Side-chain swaps in a nanobody against a DUF4625 protein

The target is a DUF4625 domain-containing protein from Bacteroidales. Its site combines loops with neighboring strands and mixes nonpolar, polar and charged side chains.

Target sequence: MLSIASAFSCSSDDDTPKDEDKEKPEIVDGKVPNPIDCQQYRRGETIPFRYTFTDNVELGSFNIEIHNNFDHHTHSTEAGDCELDPIKDPVTPWIYNKDFEIPASSKRFEAKQDFKIPENIDCGDYHFMIRVTDAAGWQQIKSVSIKIIDE

Starting nanobody: QVQLVESGGGLVQAGGSLRLSCAASGRISRNAVFAWFRRAPGKEREFVAAIINFIGATYYTDSVKGRFTISRDHAKNTVSLQMNSLRPEDTAVYYCAADQPSSGWPDDYDSWGQGTRVTVSA

Structure prediction before any mutation:
């Protein structure tokens, strides 16, 4: 009787780790998230990032990536229509990409992070990309359209 | 700082409507968040609705969605809360609040009005 073959038991994924490993984390709005689509900031201001992440098992990390949208490209998770500036070539665009840790064993995390906008970058339209990854490696992405304006 | 003064509270029967107003004065950021909170007797203050000053995006707690509407009048420098289909559970003191430049989380609001009482009778 090998099988205890059943010995793999039931790890045959009928109930236990499978469901927990296969669900993406979520990015939830909470009360008032920041940034949101079409929000405008000036150079030198701080974006007071506020989003809540949840996962059915365990959160892992989150990433913020910022790039210009002077060419008016779109992302699959983009929502809302913002009035964009005319298309232009970047000269000194803001470029940002950083990973952030989430405390171990978290199923819910209220992320609060200040992002200082450099003084010496191009004004215009940008994408603020939010990526959250759970402990099993599943990821959720949200793209936020923002505008950096002159004084 | 922003100074906030509420008005429009009162007694109304269930199913009725009331409009709260919040006069704002002082320096107001493009990204300011104006919000309404309420505190029912014996309960902690809870978030009701918010509007972001310039872009006008709105947020509501679930129990008021479809019944309450927050709006901003830039010319009069006011924030209003139109409350329709009122229920006795909406009875509370309603507070206007502003958050500059931090997030719209309740602990981050830096300006508060004195509150206006709303009583909804059965």

All structures and binding changes here are computed, not measured. Numbering runs sequentially along each chain rather than following an antibody scheme. Each variant is made from, and compared with, the best design so far, called the incumbent. Swaps always name binder residues.

Ser103Trp enlarges a residue in CDR3, the third binding loop, that has no steady target contact. For this swap, the prediction is binding much like the starting design's. The tryptophan reaches target Pro48, but an added contact need not be a gain, and serine stays.

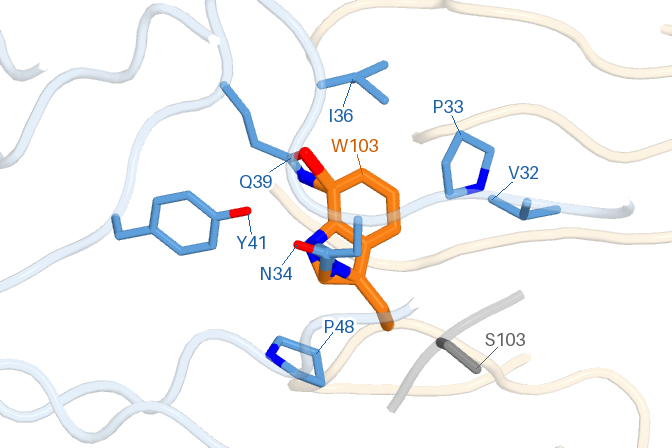
Ser103Trp near target Asn34 and Pro48, with the old side chain gray, the new one orange and target residues blue. In every panel, a dashed line is a polar contact in that particular model; the text goes by what most predictions agree on, which may be fewer bonds.

Ile52Leu rearranges a CDR2 side chain resting on target Ile36. It is likely, relative to the incumbent, to be detrimental to binding. No reliable pose emerges, so contacts cannot explain why.

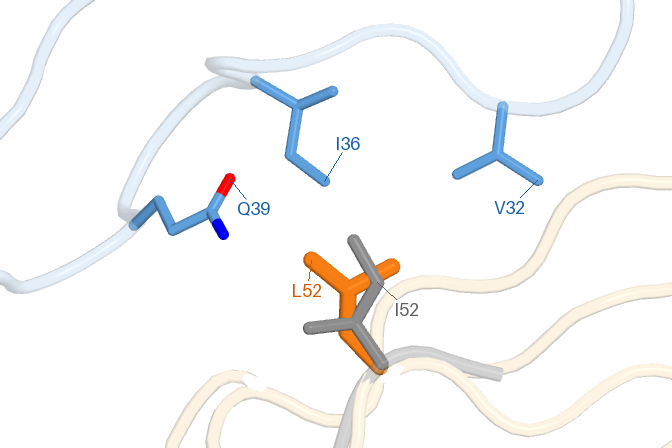
Ile52Leu beside target Val32, Ile36 and Gln39.

Asn31Thr replaces a CDR1 residue that hydrogen-bonds to the backbone of target Gln40 and touches target Tyr41. When it is introduced, predicted binding declines. The pose is uncertain, though the shorter, branched threonine may be unable to reproduce that bond.

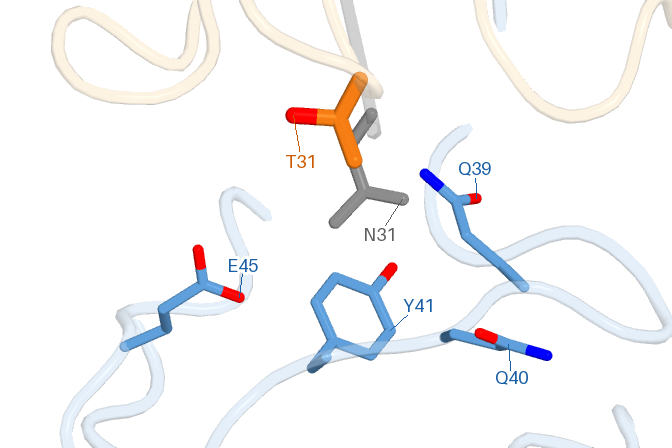
Asn31Thr beside target Gln39, Gln40 and Tyr41.

Ile52Val trims one carbon from the side chain on target Ile36. Here the model predicts tighter binding, and the variant becomes the incumbent. Valine keeps the contact while the pose shifts: binder Phe47 meets target Ile27, Asp29 and Gly30, and binder Asp108 loses its salt bridge to target Arg50. A smaller side chain may let the surfaces settle together better.

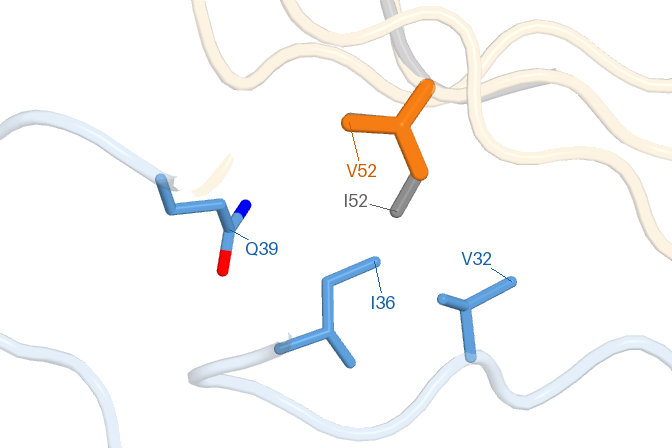
Ile52Val near target Val32, Ile36 and Gln39, with the old binder laid onto the new pose.

Pro101Arg/Ser102Gly changes two CDR3 residues that only graze target Pro48. The pair is likely beneficial for binding and is carried forward. Arg101 forms a salt bridge with target Asp114, and the Gly102 backbone hydrogen-bonds to target Asn34. The pose shifts again, returning binder Phe47 to target Lys31 and Val32 and bringing binder Ser103 against target Pro48. Charge pairing and backbone freedom could both help, but this variant cannot separate them.

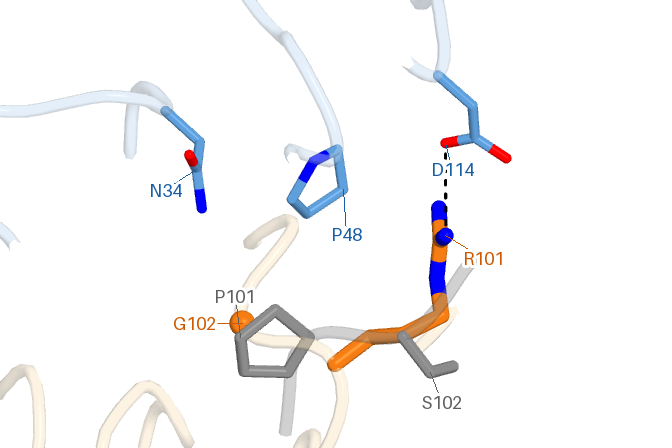
Pro101Arg/Ser102Gly with target Asn34, Pro48 and Asp114.

Trp105Gln removes a CDR3 ring lying against target Arg50, Glu110 and Lys112. With this swap in the incumbent, computed binding declines. Glutamine touches only the arginine, and binder Asn31 loses target Gln39. The broad ring probably covers those long target side chains as a slim amide cannot.

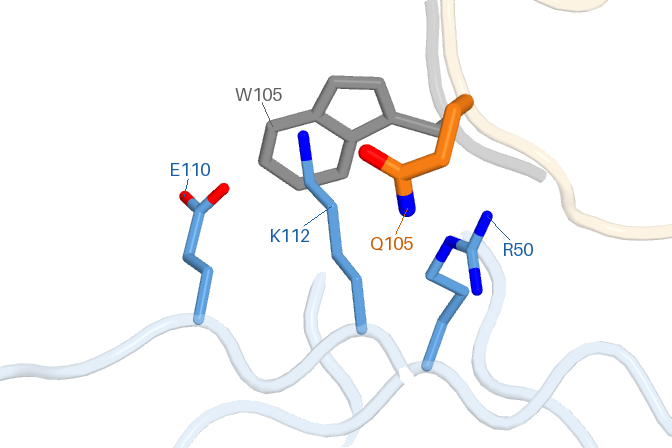
Trp105Gln with target Arg50, Glu110 and Lys112.

Arg30Asn replaces a CDR1 arginine that touches target Gln40 and sits near the like charge of target Arg42. For this variant, looser binding is predicted. Asparagine makes no steady contact, suggesting that arginine's reach outweighs any repulsion.

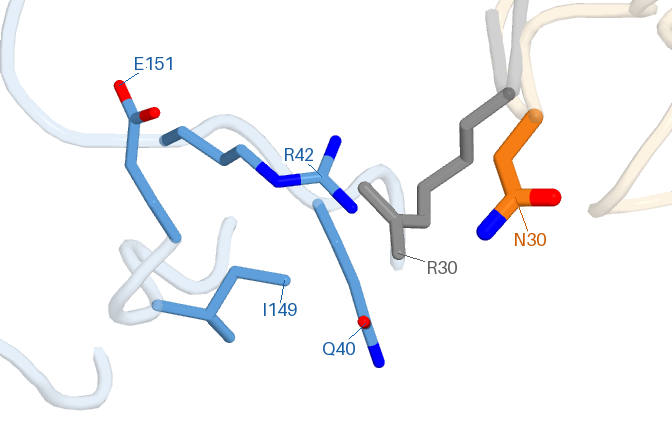
Arg30Asn near target Gln40, Arg42 and Ile149.

Ile55Arg puts a charge where CDR2 meets target Cys38 and Gln39. It is likely neutral for binding, and isoleucine stays. Arginine lies along target Ile36 and Cys38 and hydrogen-bonds to the backbone of target Asp37, while contacts elsewhere come and go. Its flexible hydrocarbon stem may stand in for isoleucine.

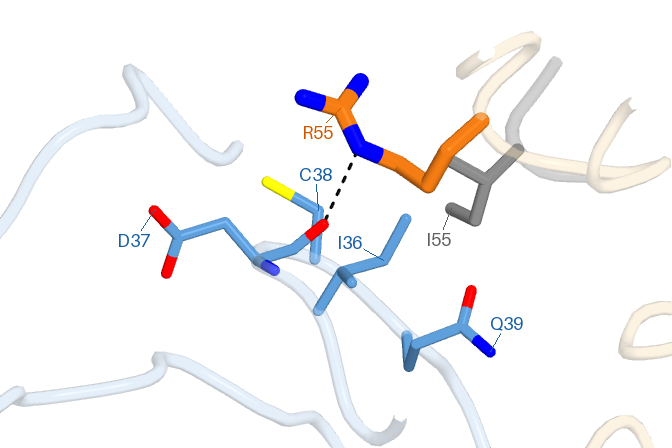
Ile55Arg along target Ile36, Asp37, Cys38 and Gln39.

Ser103Tyr enlarges the serine that now touches target Pro48. When it is introduced, modelled binding declines. Tyrosine keeps that contact and adds target Arg50, but the bridge from binder Arg101 to target Asp114 is lost. That could explain the contrast with tryptophan, which was tolerated before this bridge existed.

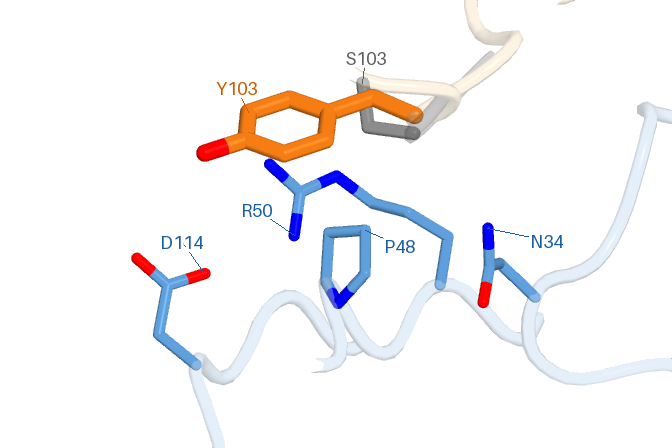
Ser103Tyr with target Pro48, Arg50 and Asp114.

Tyr59Glu exchanges a CDR2 ring on target Val32 and Pro33 for an acid. The prediction here is much looser binding. Glutamate touches target Gly30, Lys31 and Val32 but not the proline, and binder Phe47 and Val52 lose target Val32 and Ile36, respectively. The ring seems to support a whole nonpolar cluster.

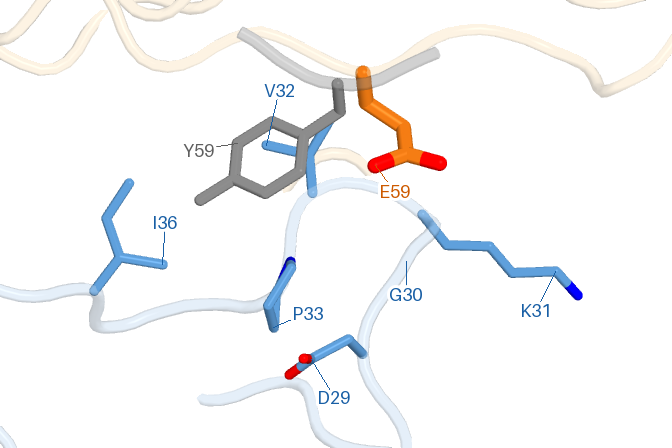
Tyr59Glu beside target Gly30, Lys31, Val32 and Pro33.

Asp108Glu lengthens a CDR3 acid that has no steady target partner in the incumbent. It is likely beneficial for binding, and this variant takes over as the incumbent. Glutamate forms a salt bridge with target Lys112, presumably because one extra methylene brings the charge within reach.

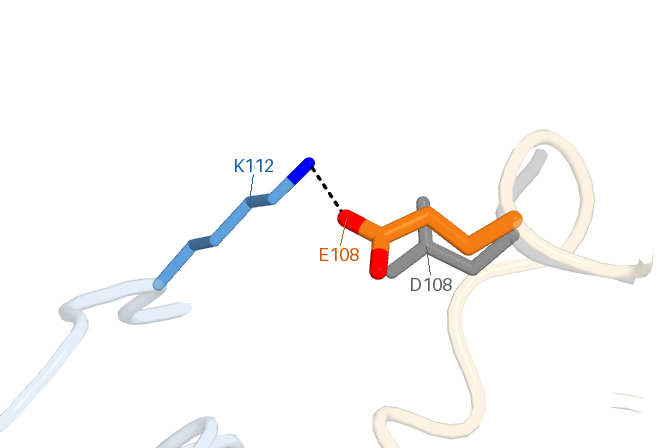
Asp108Glu with target Lys112.

Ala57Thr/Gly102Tyr alters a CDR2 alanine that just brushes target Ile36 and the glycine whose backbone bonds to target Asn34. When both are introduced, predicted binding falls sharply. Thr57 rests on target Ile36, while Tyr102 meets target Pro48 and loses the backbone bond. Binder Arg30 also loses a hydrogen bond to target Gln40. Crowding in CDR3 is plausible, but neither swap can be blamed alone.

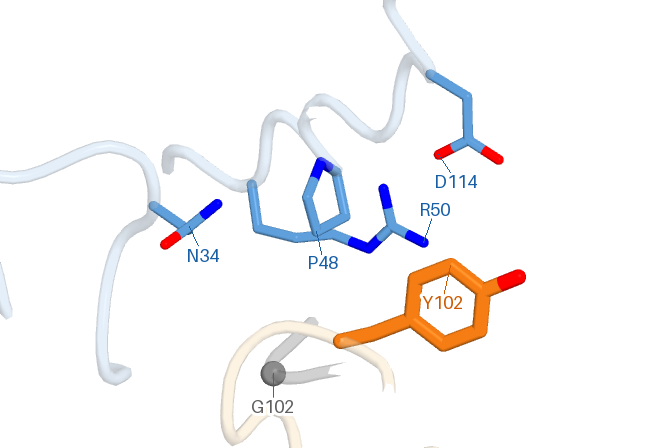
Gly102Tyr with target Asn34, Pro48 and Arg50.

Gly102Ser restores the original residue at the position bonded to target Asn34. For this reversal, the model predicts looser binding. Serine keeps that backbone bond, but the one from binder Gly104 to target Arg50 disappears. Glycine thus appears useful in itself, perhaps allowing a loop shape that side chains disfavor.

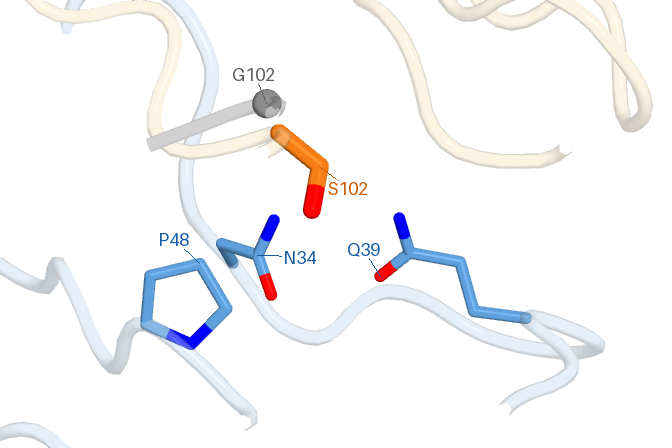
Gly102Ser with target Asn34, Gln39 and Pro48.

Asn31Tyr/Tyr59Lys replaces the asparagine that touches target Gln39 and bonds to the target Gln40 backbone, along with the ring on target Lys31, Val32 and Pro33. The pair is likely very detrimental to binding. The model cannot place this binder confidently, so neither the new contacts nor each swap's share can be read.

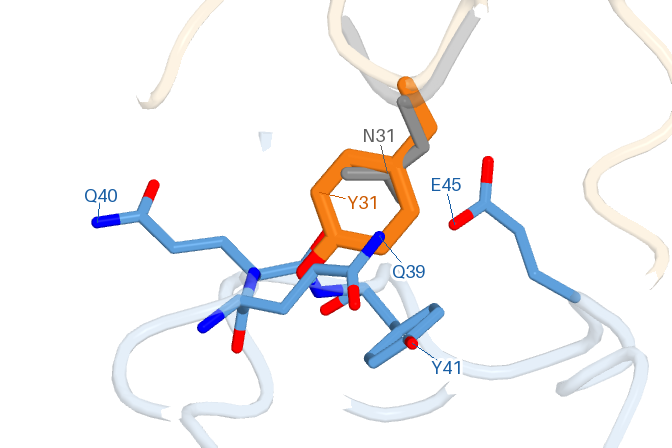
Asn31Tyr near target Gln39, Gln40 and Tyr41, with the variant laid onto the earlier design's pose.

Asn31Gln lengthens that same amide at target Gln39 and Gln40 by one carbon. When it enters the incumbent, computed binding drops steeply. Glutamine touches target Tyr41 instead, and the backbone hydrogen bond is gone. Such bonds need precise geometry, so the same chemical group on a longer stem probably fits poorly.

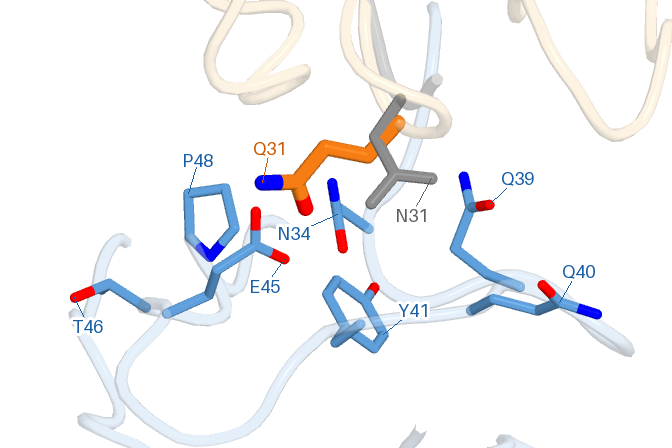
Asn31Gln among target Gln39, Gln40 and Tyr41.

Ile55Phe makes the side chain on target Ile36, Cys38 and Gln39 aromatic. Here, much looser binding is expected. Phenylalanine keeps those partners, but neighboring binder Phe54 loses target Gln40. The contacts only partly explain so large a penalty; a rigid ring may disturb its neighbor where flexible arginine does not.

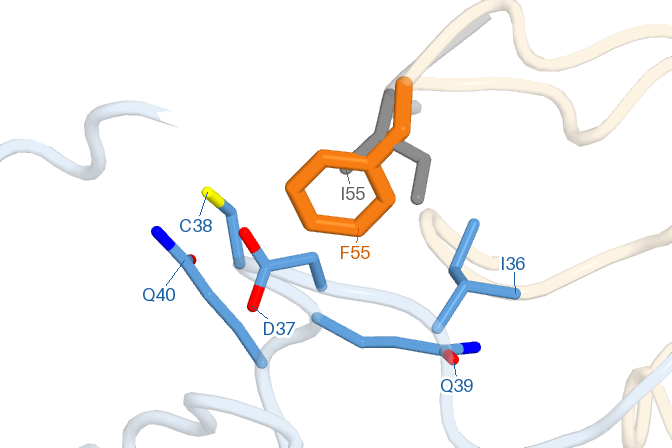
Ile55Phe with target Ile36, Cys38, Gln39 and Gln40.

Phe54Tyr/Tyr59Gly adds a hydroxyl to the CDR2 ring on target Gln40 and deletes the ring on target Lys31, Val32 and Pro33. Relative to the incumbent, this is likely to harm binding greatly. Tyr54 has no steady contact, Gly59 only skims the target, and binder Val33 and Phe47 both lose target Val32. Lost packing at either position could be responsible.

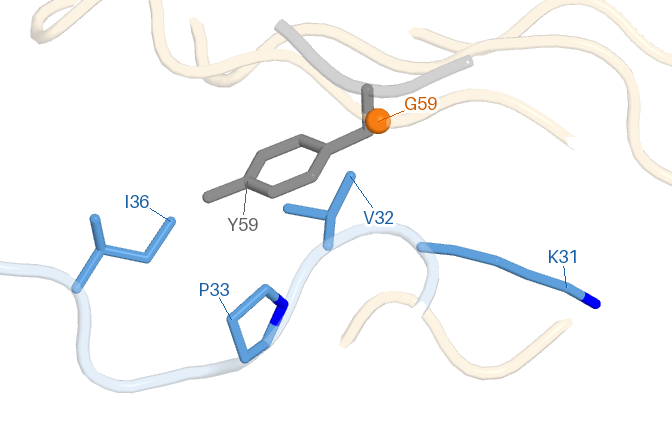
Tyr59Gly beside target Lys31, Val32 and Pro33.

Tyr59Arg puts a long, positive side chain in place of the ring on target Lys31, Val32 and Pro33. When it is introduced, predicted binding declines sharply. Arginine keeps those partners and adds a salt bridge to target Asp29, yet binder Phe47 loses target Val32 and binder Asn31 loses target Gln39. A charge pair apparently cannot replace the fit of the ring.

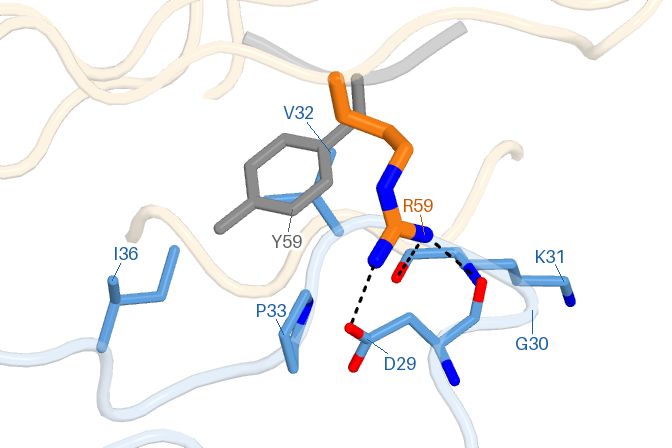
Tyr59Arg with target Asp29, Lys31, Val32 and Pro33.

The best design overall carries Ile52Val/Pro101Arg/Ser102Gly/Asp108Glu. It is predicted to bind far better than the start, with moderate confidence in its modelled interface.

Final sequence: QVQLVESGGGLVQAGGSLRLSCAASGRISRNAVFAWFRRAPGKEREFVAAIVNFIGATYYTDSVKGRFTISRDHAKNTVSLQMNSLRPEDTAVYYCAADQRGSGWPDEYDSWGQGTRVTVSA

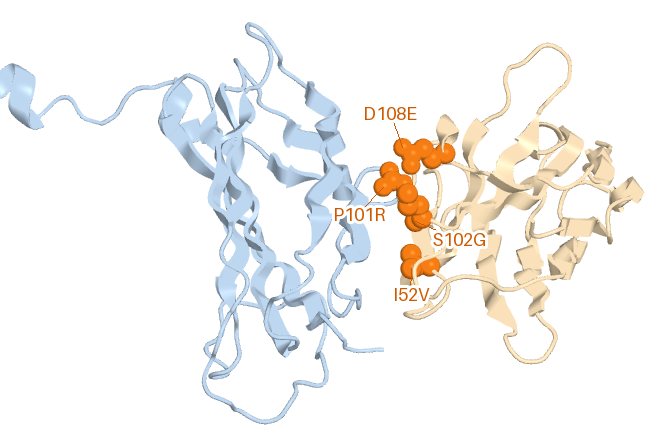
The whole final complex, with the target pale blue, the binder pale orange and side chains that differ from the start as orange spheres.

Against the target loop from Lys31 to Gln40, the predictions favor closely fitted binder side chains: tyrosine at 59 beside framework Phe47, a small valine at 52, isoleucine at 55 (arginine is tolerated), asparagine at 31 for its bond to the target backbone, and a long arginine at 30. Binder Phe54 also packs here, though it is never tested alone. Toward the strands, they favor binder Arg101 and Glu108 pairing with target Asp114 and Lys112, a broad tryptophan at 105, and glycine at 102.

They disfavor either charge at binder position 59, reshaping the amide at 31, leucine at 52, phenylalanine at 55, a side chain at 102, and bulk at 103 that costs the nearby salt bridge. On this target, a new contact appears worthwhile only when it outweighs what the neighboring residues give up.